Scientist: A tyrosine sits at the end of a strand in our target, the acyl-CoA thioester hydrolase YbgC from Alphaproteobacteria. How does this 69-residue minibinder meet it?

Target sequence: MTHRFPVRVYYEDTDMGGIVYHANYLKFIERARSAWVRDLGIDQNAMRERDGVIFAVRRVEADYLGPAKFDDALEVETRTVQVTGARLVMEQVVTRGAVRLFQAVVTVVCVNEAGQPARLPANIRLQLH

Starting binder: MSETEEISLDPKETLTLKFGFFTIDAVKTPEGFRAIIELKEAGPDNLFDKLIDPAMRRLRRLFKLLEEQ

Predicted complex (target, then binder):
């Protein structure tokens, strides 16, 4: 299942030439991951406060494929590639219409307060089973 | 964070930025660049982009300087 999250580019996202700063793609996909988790019914504040567990990024492999500019209507597509008991690998693609501008493979784990691995929430673990 | 920053270049125009708890390896491509960001210890998802933002801005600038050669 592919989650879709819309993003409109504003001047705060761009350099002086009106082109999106490369680092801001990571912000766009972070917002999309947060929205995806929320749509699954997961309250990250409750996870932290009740269970002492947070989502944490371990690795990002990113390809910067083309520029986005002011007032572009972008879409972040997020899909799961691999899910284990403790690890979630996602592919996230930023598009403008049919044009792919950025893609990433993001590895997320759950960690406890000591920074040690913890199990992913059950509804995430079931995504690929 | 109290880390030593290292920058290395190789013949393929690959740039590596090393900090105490993450590494960014990047290579120039015709469209832009490819980057691999890897943390020694997983960092909170909600702070990840803020953590690496300064390094990503520096990386982009370094690739622009290489293009001007």
């Amino acid at each position: 299942m592919t989650h879709r999250f819309p993003v409109r580019v504003y001047y705060e996202d761009t350099d002086m030439g009106g082109i999106v700063y490369h680092a801001n793609y990571l912000k766009f996909i972070e917002r999309a991951r947060s929205a995806w988790v929320r749509d699954l019914g997961i309250d990250q504040n409750a996870m932290r406060e009740r269970d002492g567990v947070i989502f944490a990024v371990r690795r990002v492999e990113a390809d910067y494929l083309g520029p986005a500019k002011f007032d572009d209507a972008l879409e972040v597509e997020t899909r799961t590639v691999q899910v284990t008991g403790a690890r979630l690998v996602m592919e996230q693609v930023v598009t403008r219409g049919a044009v792919r501008l950025f893609q990433a493979v993001v590895t997320v784990v759950c960690v406890n307060e000591a920074g040690q691995p913890a199990r992913l929430p059950a509804n995430i673990r079931l995504q690929l089973h | 964070m109290s880390e030593t920053e290292e920058i290395s270049l190789d013949p393929k125009e690959t740039l590596t930025l090393k900090f105490g708890f993450f590494t960014i390896d990047a290579v120039k491509t015709p469209e832009g660049f490819r980057a691999i960001i890897e943390l020694k210890e997983a960092g909170p998802d909600n702070l990840f982009d803020k953590l690496i933002d300064p390094a990503m801005r520096r990386l982009r600038r370094l690739f622009k300087l290489l293009e001007e050669q």

Colleague: That is Y64, and the binder's F33 rests against it. The binder's fourth strand pairs with the target backbone from R58 to Y64, while its helix lies against target helix residues including A23, L26 and K27. All structures and binding effects here are inferred by computation, not measured.

Scientist: The first trial is A42E, in the loop after the binder's fourth strand. What happens?

Colleague: Predicted binding is unchanged. Alanine touches the target's A56 and R58, whereas glutamate finds no lasting partner, not even that arginine. The starting design remains the parent sequence, the best so far and the basis for the next trial.

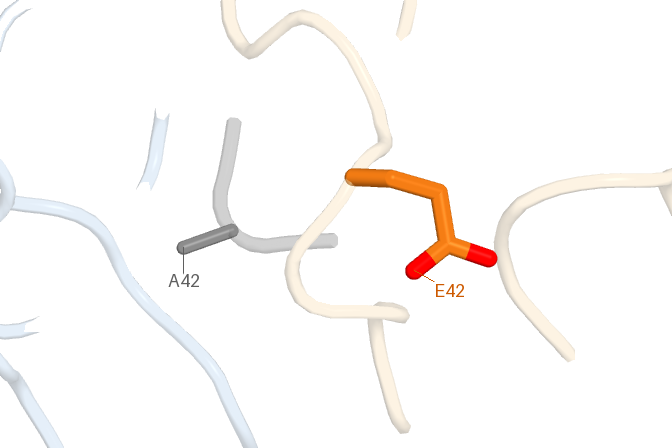
A42E, with the old binder laid onto the new pose: old side chains are gray, new ones orange, and target residues blue, though none is near enough here. In every panel, a dashed line is a polar contact in that particular model; the description keeps to bonds found in a majority of the models.

Scientist: What about D49E, in the binder's helix?

Colleague: It comes out level in the prediction and is not kept. Glutamate adds length with the same charge, and both side chains lie against the target's L26 and K27.

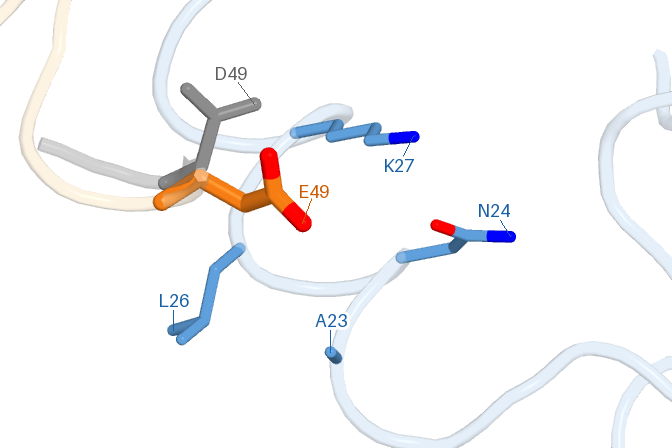
D49E beside target A23, N24, L26 and K27.

Scientist: And R34H in the fourth strand, together with A42I?

Colleague: That gives a large predicted gain and becomes the parent sequence. Histidine replaces arginine's salt bridges to target E61 and D63 with hydrogen bonds, adding one to the A62 backbone. Isoleucine keeps alanine's contact with target A56 and reaches the hydrophobic V111. The pose also shifts: binder I37 moves from target V60 to L26, and binder L47 meets target I54. This trial alone cannot separate the two substitutions.

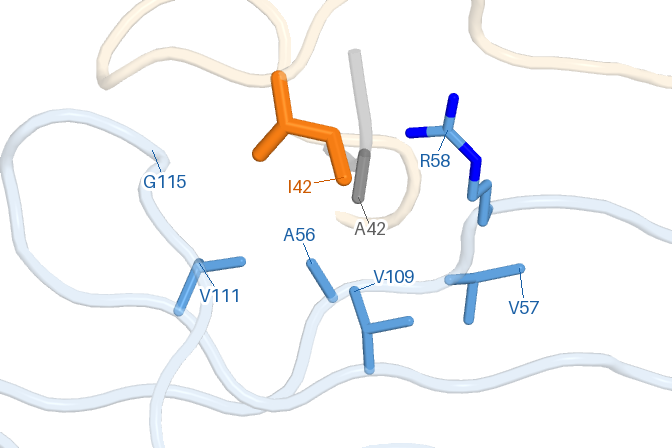
A42I among target A56, R58, V109 and V111.

Scientist: How does L59M fare, in the helix?

Colleague: There is no predicted change, so leucine stays. Methionine extends the contact from target A23 to L26 and Y64, but touching more residues need not help.

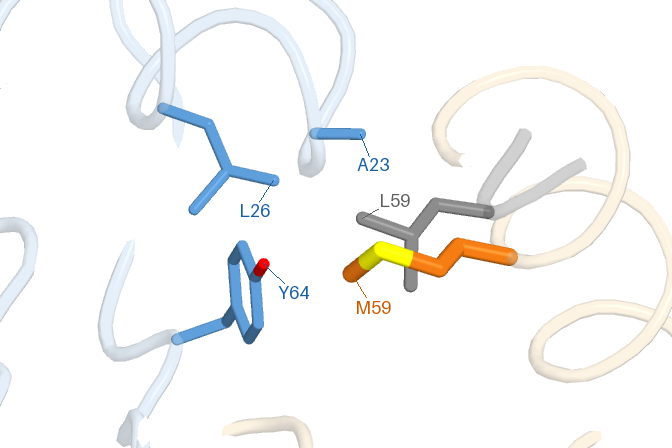
L59M with target A23, L26 and Y64.

Scientist: Suppose H34R puts the arginine back?

Colleague: It is predicted to bind about as tightly. Salt bridges to target E61 and D63 return, and apparently serve as well as histidine's hydrogen bonds. This variant differs from the start only by A42I, so that substitution appears to carry the earlier gain, probably by covering a hydrophobic patch. The parent sequence keeps H34.

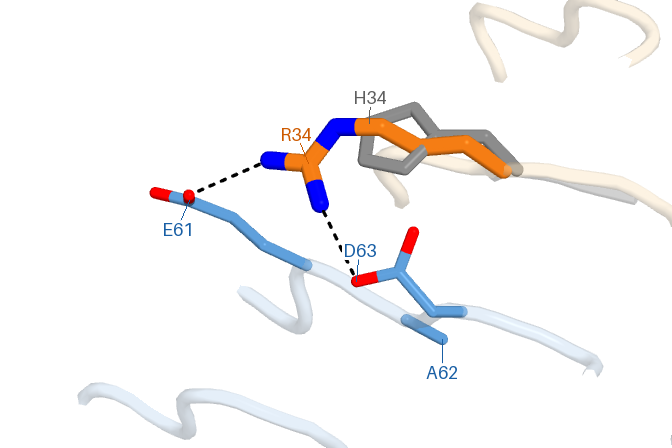
H34R opposite target E61, A62 and D63.

Scientist: What does E13G do, in the binder's second strand?

Colleague: Predicted binding is improved, and G13 is carried forward. Neither residue makes sustained contact with the target, so the contacts do not explain this.

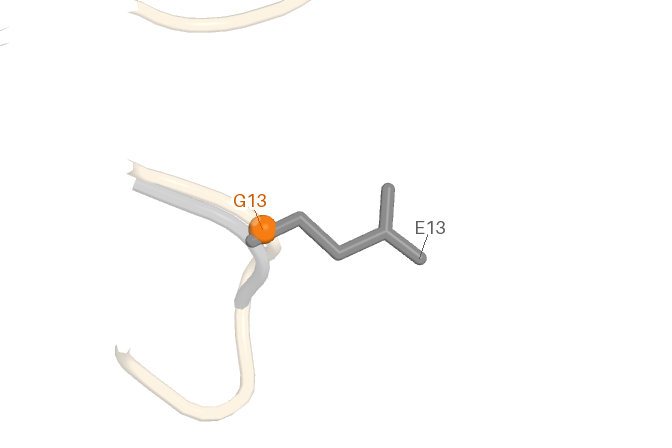
E13G, with no target residue near enough to draw.

Scientist: And A55I, in the helix?

Colleague: It outperforms the parent sequence in silico and replaces it. Alanine has no regular target partner, while isoleucine grazes L26, and binder I52 gains contact with target E30. The larger hydrophobic side chain may help seat the helix, though its own contact is slight.

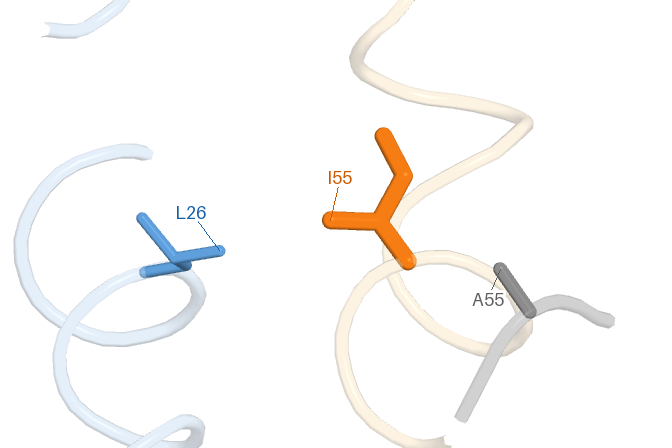
A55I near target L26, with the old binder laid onto the new pose.

Scientist: What follows from I36V, in the fourth strand?

Colleague: The prediction is a tie, and isoleucine stays. Valine is a carbon smaller but still lies against the target's R59 and E61.

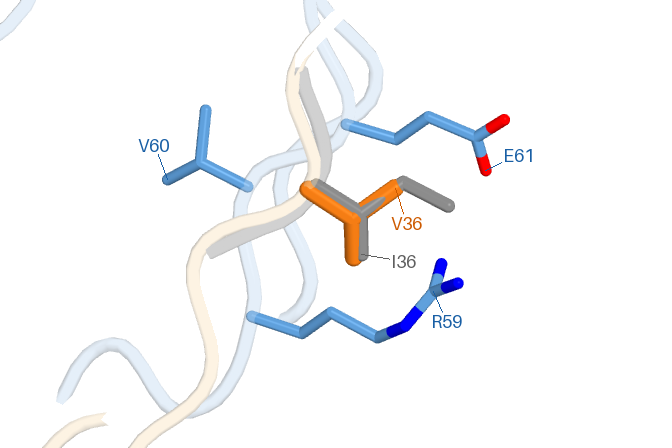
I36V opposite target R59, V60 and E61.

Scientist: R60E reverses a charge on the helix. With what result?

Colleague: Predicted binding is unchanged, so it is set aside. Glutamate keeps arginine's contact with target Y21, adds H22, and hydrogen-bonds to the backbone of H22 and A23. Meanwhile, binder D49 and I52 lose target E30, and D49 loses its salt bridge to target R33. These effects may cancel.

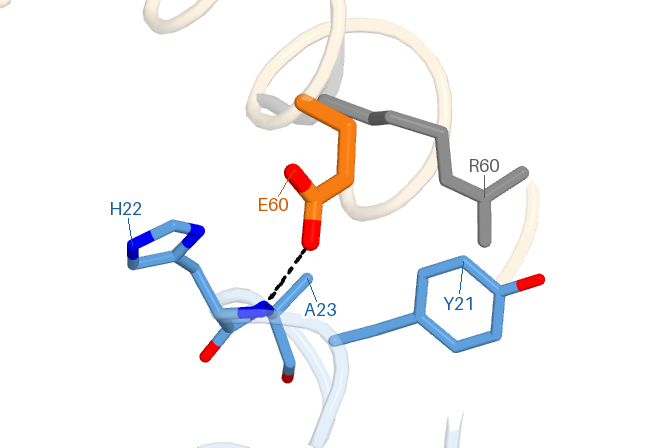
R60E beside target Y21, H22 and A23.

Scientist: What about I37S, in the fourth strand?

Colleague: It performs about the same in silico, and I37 remains. Serine gives up the contact with target L26, and the binder's F33 side chain and E38 salt bridge lose target Y64 and R59, respectively. The backbone hydrogen bonding to target V60 survives, suggesting that strand pairing matters more here than the side chain.

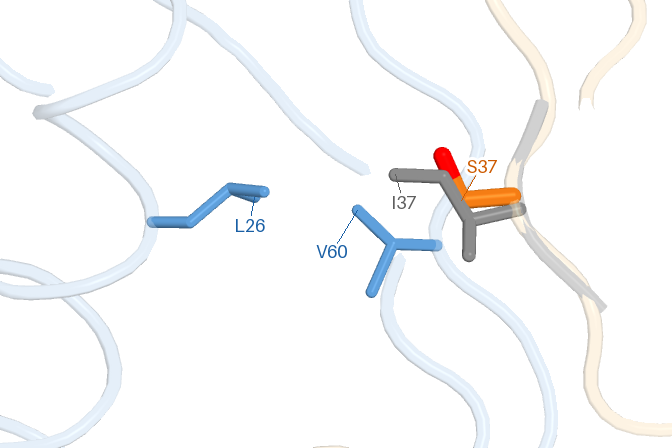
I37S with target L26 and V60.

Scientist: And F48W, near the start of the helix?

Colleague: It comes out neither ahead nor behind in the prediction. Tryptophan keeps phenylalanine's contacts with target V57 and V60 but loses L26, and the helix loses contacts with target E30 and R33. Either ring seems able to cover the valines, and F48 is retained.

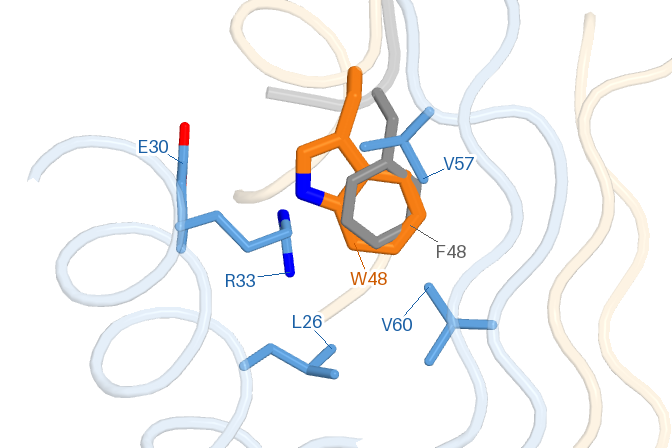
F48W among target L26, E30, R33, V57 and V60.

Scientist: How does I36W compare?

Colleague: Predicted binding holds steady, so the parent sequence stands. Tryptophan rests on target R59 and E61 as isoleucine does, and its added hydrogen bond to E61 brings no evident benefit.

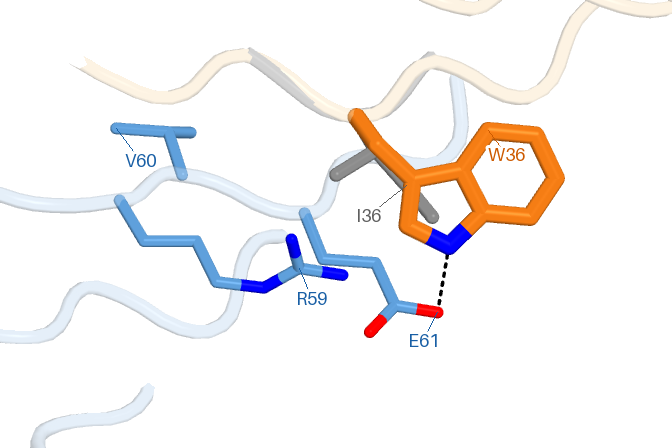
I36W opposite target R59, V60 and E61.

Scientist: What about G32I, in the loop before the fourth strand?

Colleague: It is predicted to bind more weakly and is dropped. Glycine only brushes target Y64, whereas isoleucine lies against D63 and L65. Glycine can adopt backbone angles that a branched residue resists, so strain in the loop may outweigh the added contact.

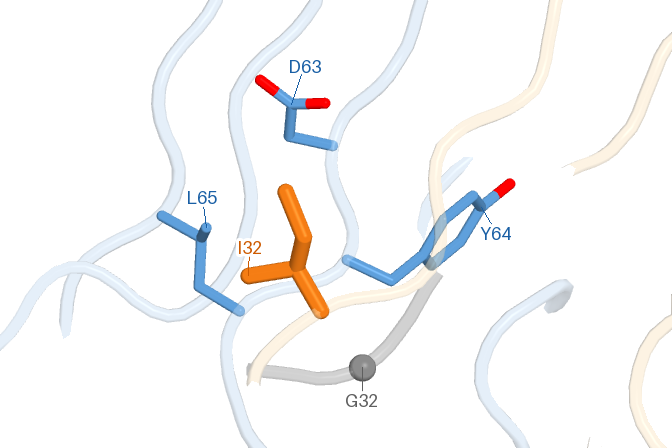
G32I beside target D63, Y64 and L65.

Scientist: And F33W, one position along?

Colleague: That is a draw in the prediction, and phenylalanine stays. Tryptophan loses target H22 but preserves both side-chain contact and backbone pairing with Y64, which may be enough.

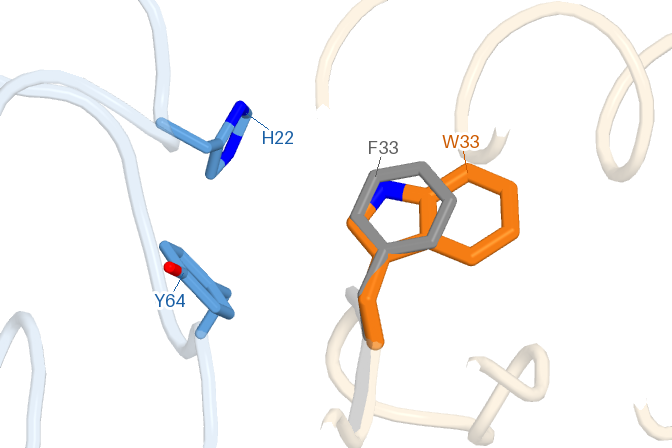
F33W with target H22 and Y64.

Scientist: What happens when a trial combines F48P and D49E in the helix?

Colleague: Predicted binding is reduced, and neither is kept. Proline abandons target L26, V57 and V60 and only skims F55. Glutamate loses aspartate's contact with target E30 and salt bridge to R33, just reaching the target's R48. Proline is the likelier cause, since it removes a large hydrophobic ring and restricts the backbone. However, D49E alone is neutral in an earlier parent sequence that lacks this salt bridge, so it could contribute here.

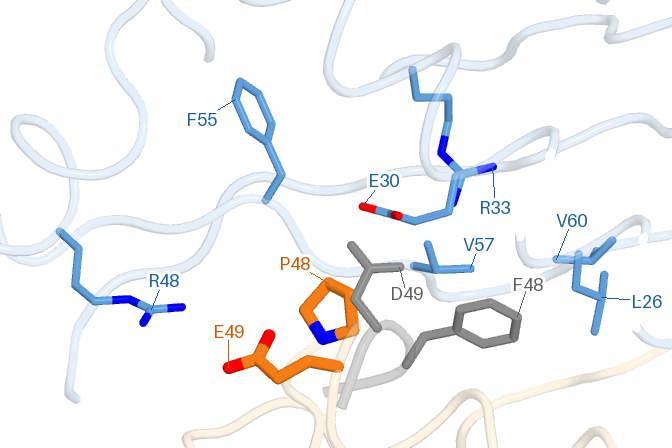
F48P and D49E with target L26, E30, R33, R48, F55, V57 and V60.

Scientist: What does H34W do, in the fourth strand?

Colleague: It brings a large predicted loss, so histidine stays. Histidine hydrogen-bonds to target E61, D63 and the A62 backbone, but the tryptophan variant cannot be placed reliably on the target, leaving no new contacts to interpret. Since the long, flexible arginine is tolerated, the trouble may be a rigid, bulky, mostly nonpolar ring between two acids.

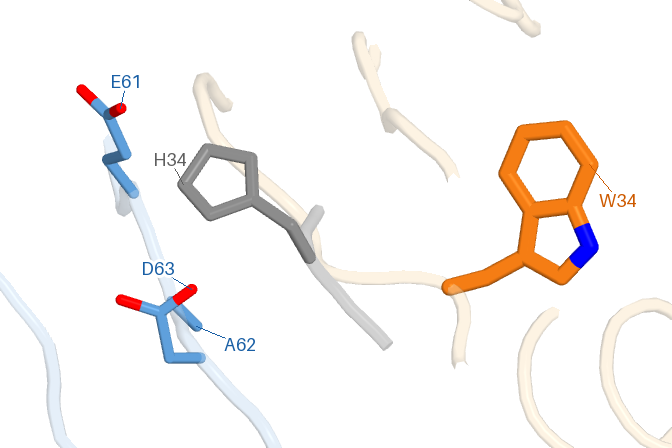
H34W laid onto the earlier design's pose, with target E61, A62 and D63.

Scientist: And I36K, in the same strand?

Colleague: Predicted binding is unchanged, and it is not adopted. Lysine lies on target R59 and E61 like isoleucine, without forming a salt bridge. With one positive and one negative neighbor, its charge may offer little net advantage.

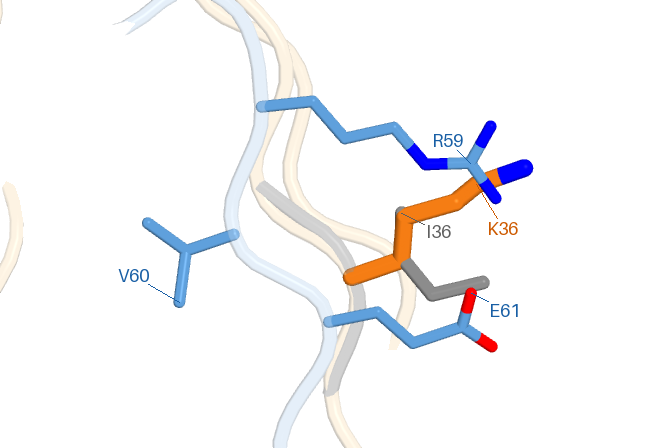
I36K opposite target R59, V60 and E61.

Scientist: Which design is best overall?

Colleague: The one carrying E13G, R34H, A42I and A55I. It comes out far ahead of the start in the prediction, with a confidently modelled interface.

Its sequence is: MSETEEISLDPKGTLTLKFGFFTIDAVKTPEGFHAIIELKEIGPDNLFDKLIDPIMRRLRRLFKLLEEQ

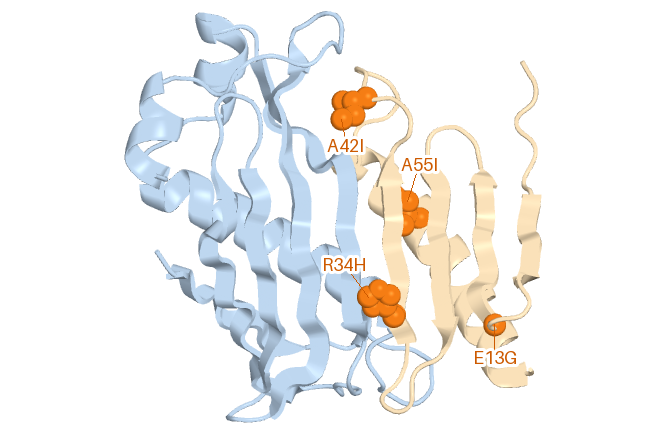
The final complex, with the target pale blue, the binder pale orange, and side chains that differ from the start as orange spheres.

Scientist: So what does this target want from a binder?

Colleague: The predictions favor a strand whose backbone, at binder positions 33, 35, 37 and 39, pairs with target Y64, A62, V60 and R58. The clearest side-chain preference is at binder position 42, where hydrophobic isoleucine covers target A56 and V111 and outperforms alanine, while glutamate does not. Binder position 34 suits a polar partner for target E61 and D63, either histidine or arginine. Positions 33 and 48 accept phenylalanine or tryptophan, the first against target Y64 and the second against V57 and V60. Isoleucine is favored at binder position 55, near target L26, as is glycine at 13, for unexplained reasons.

Binder position 36 tolerates small, aromatic and positively charged side chains, and extra contacts from 59 or 60 bring no predicted gain. The predictions argue against tryptophan at 34, isoleucine in place of the loop glycine at 32, and proline at 48, at least alongside D49E.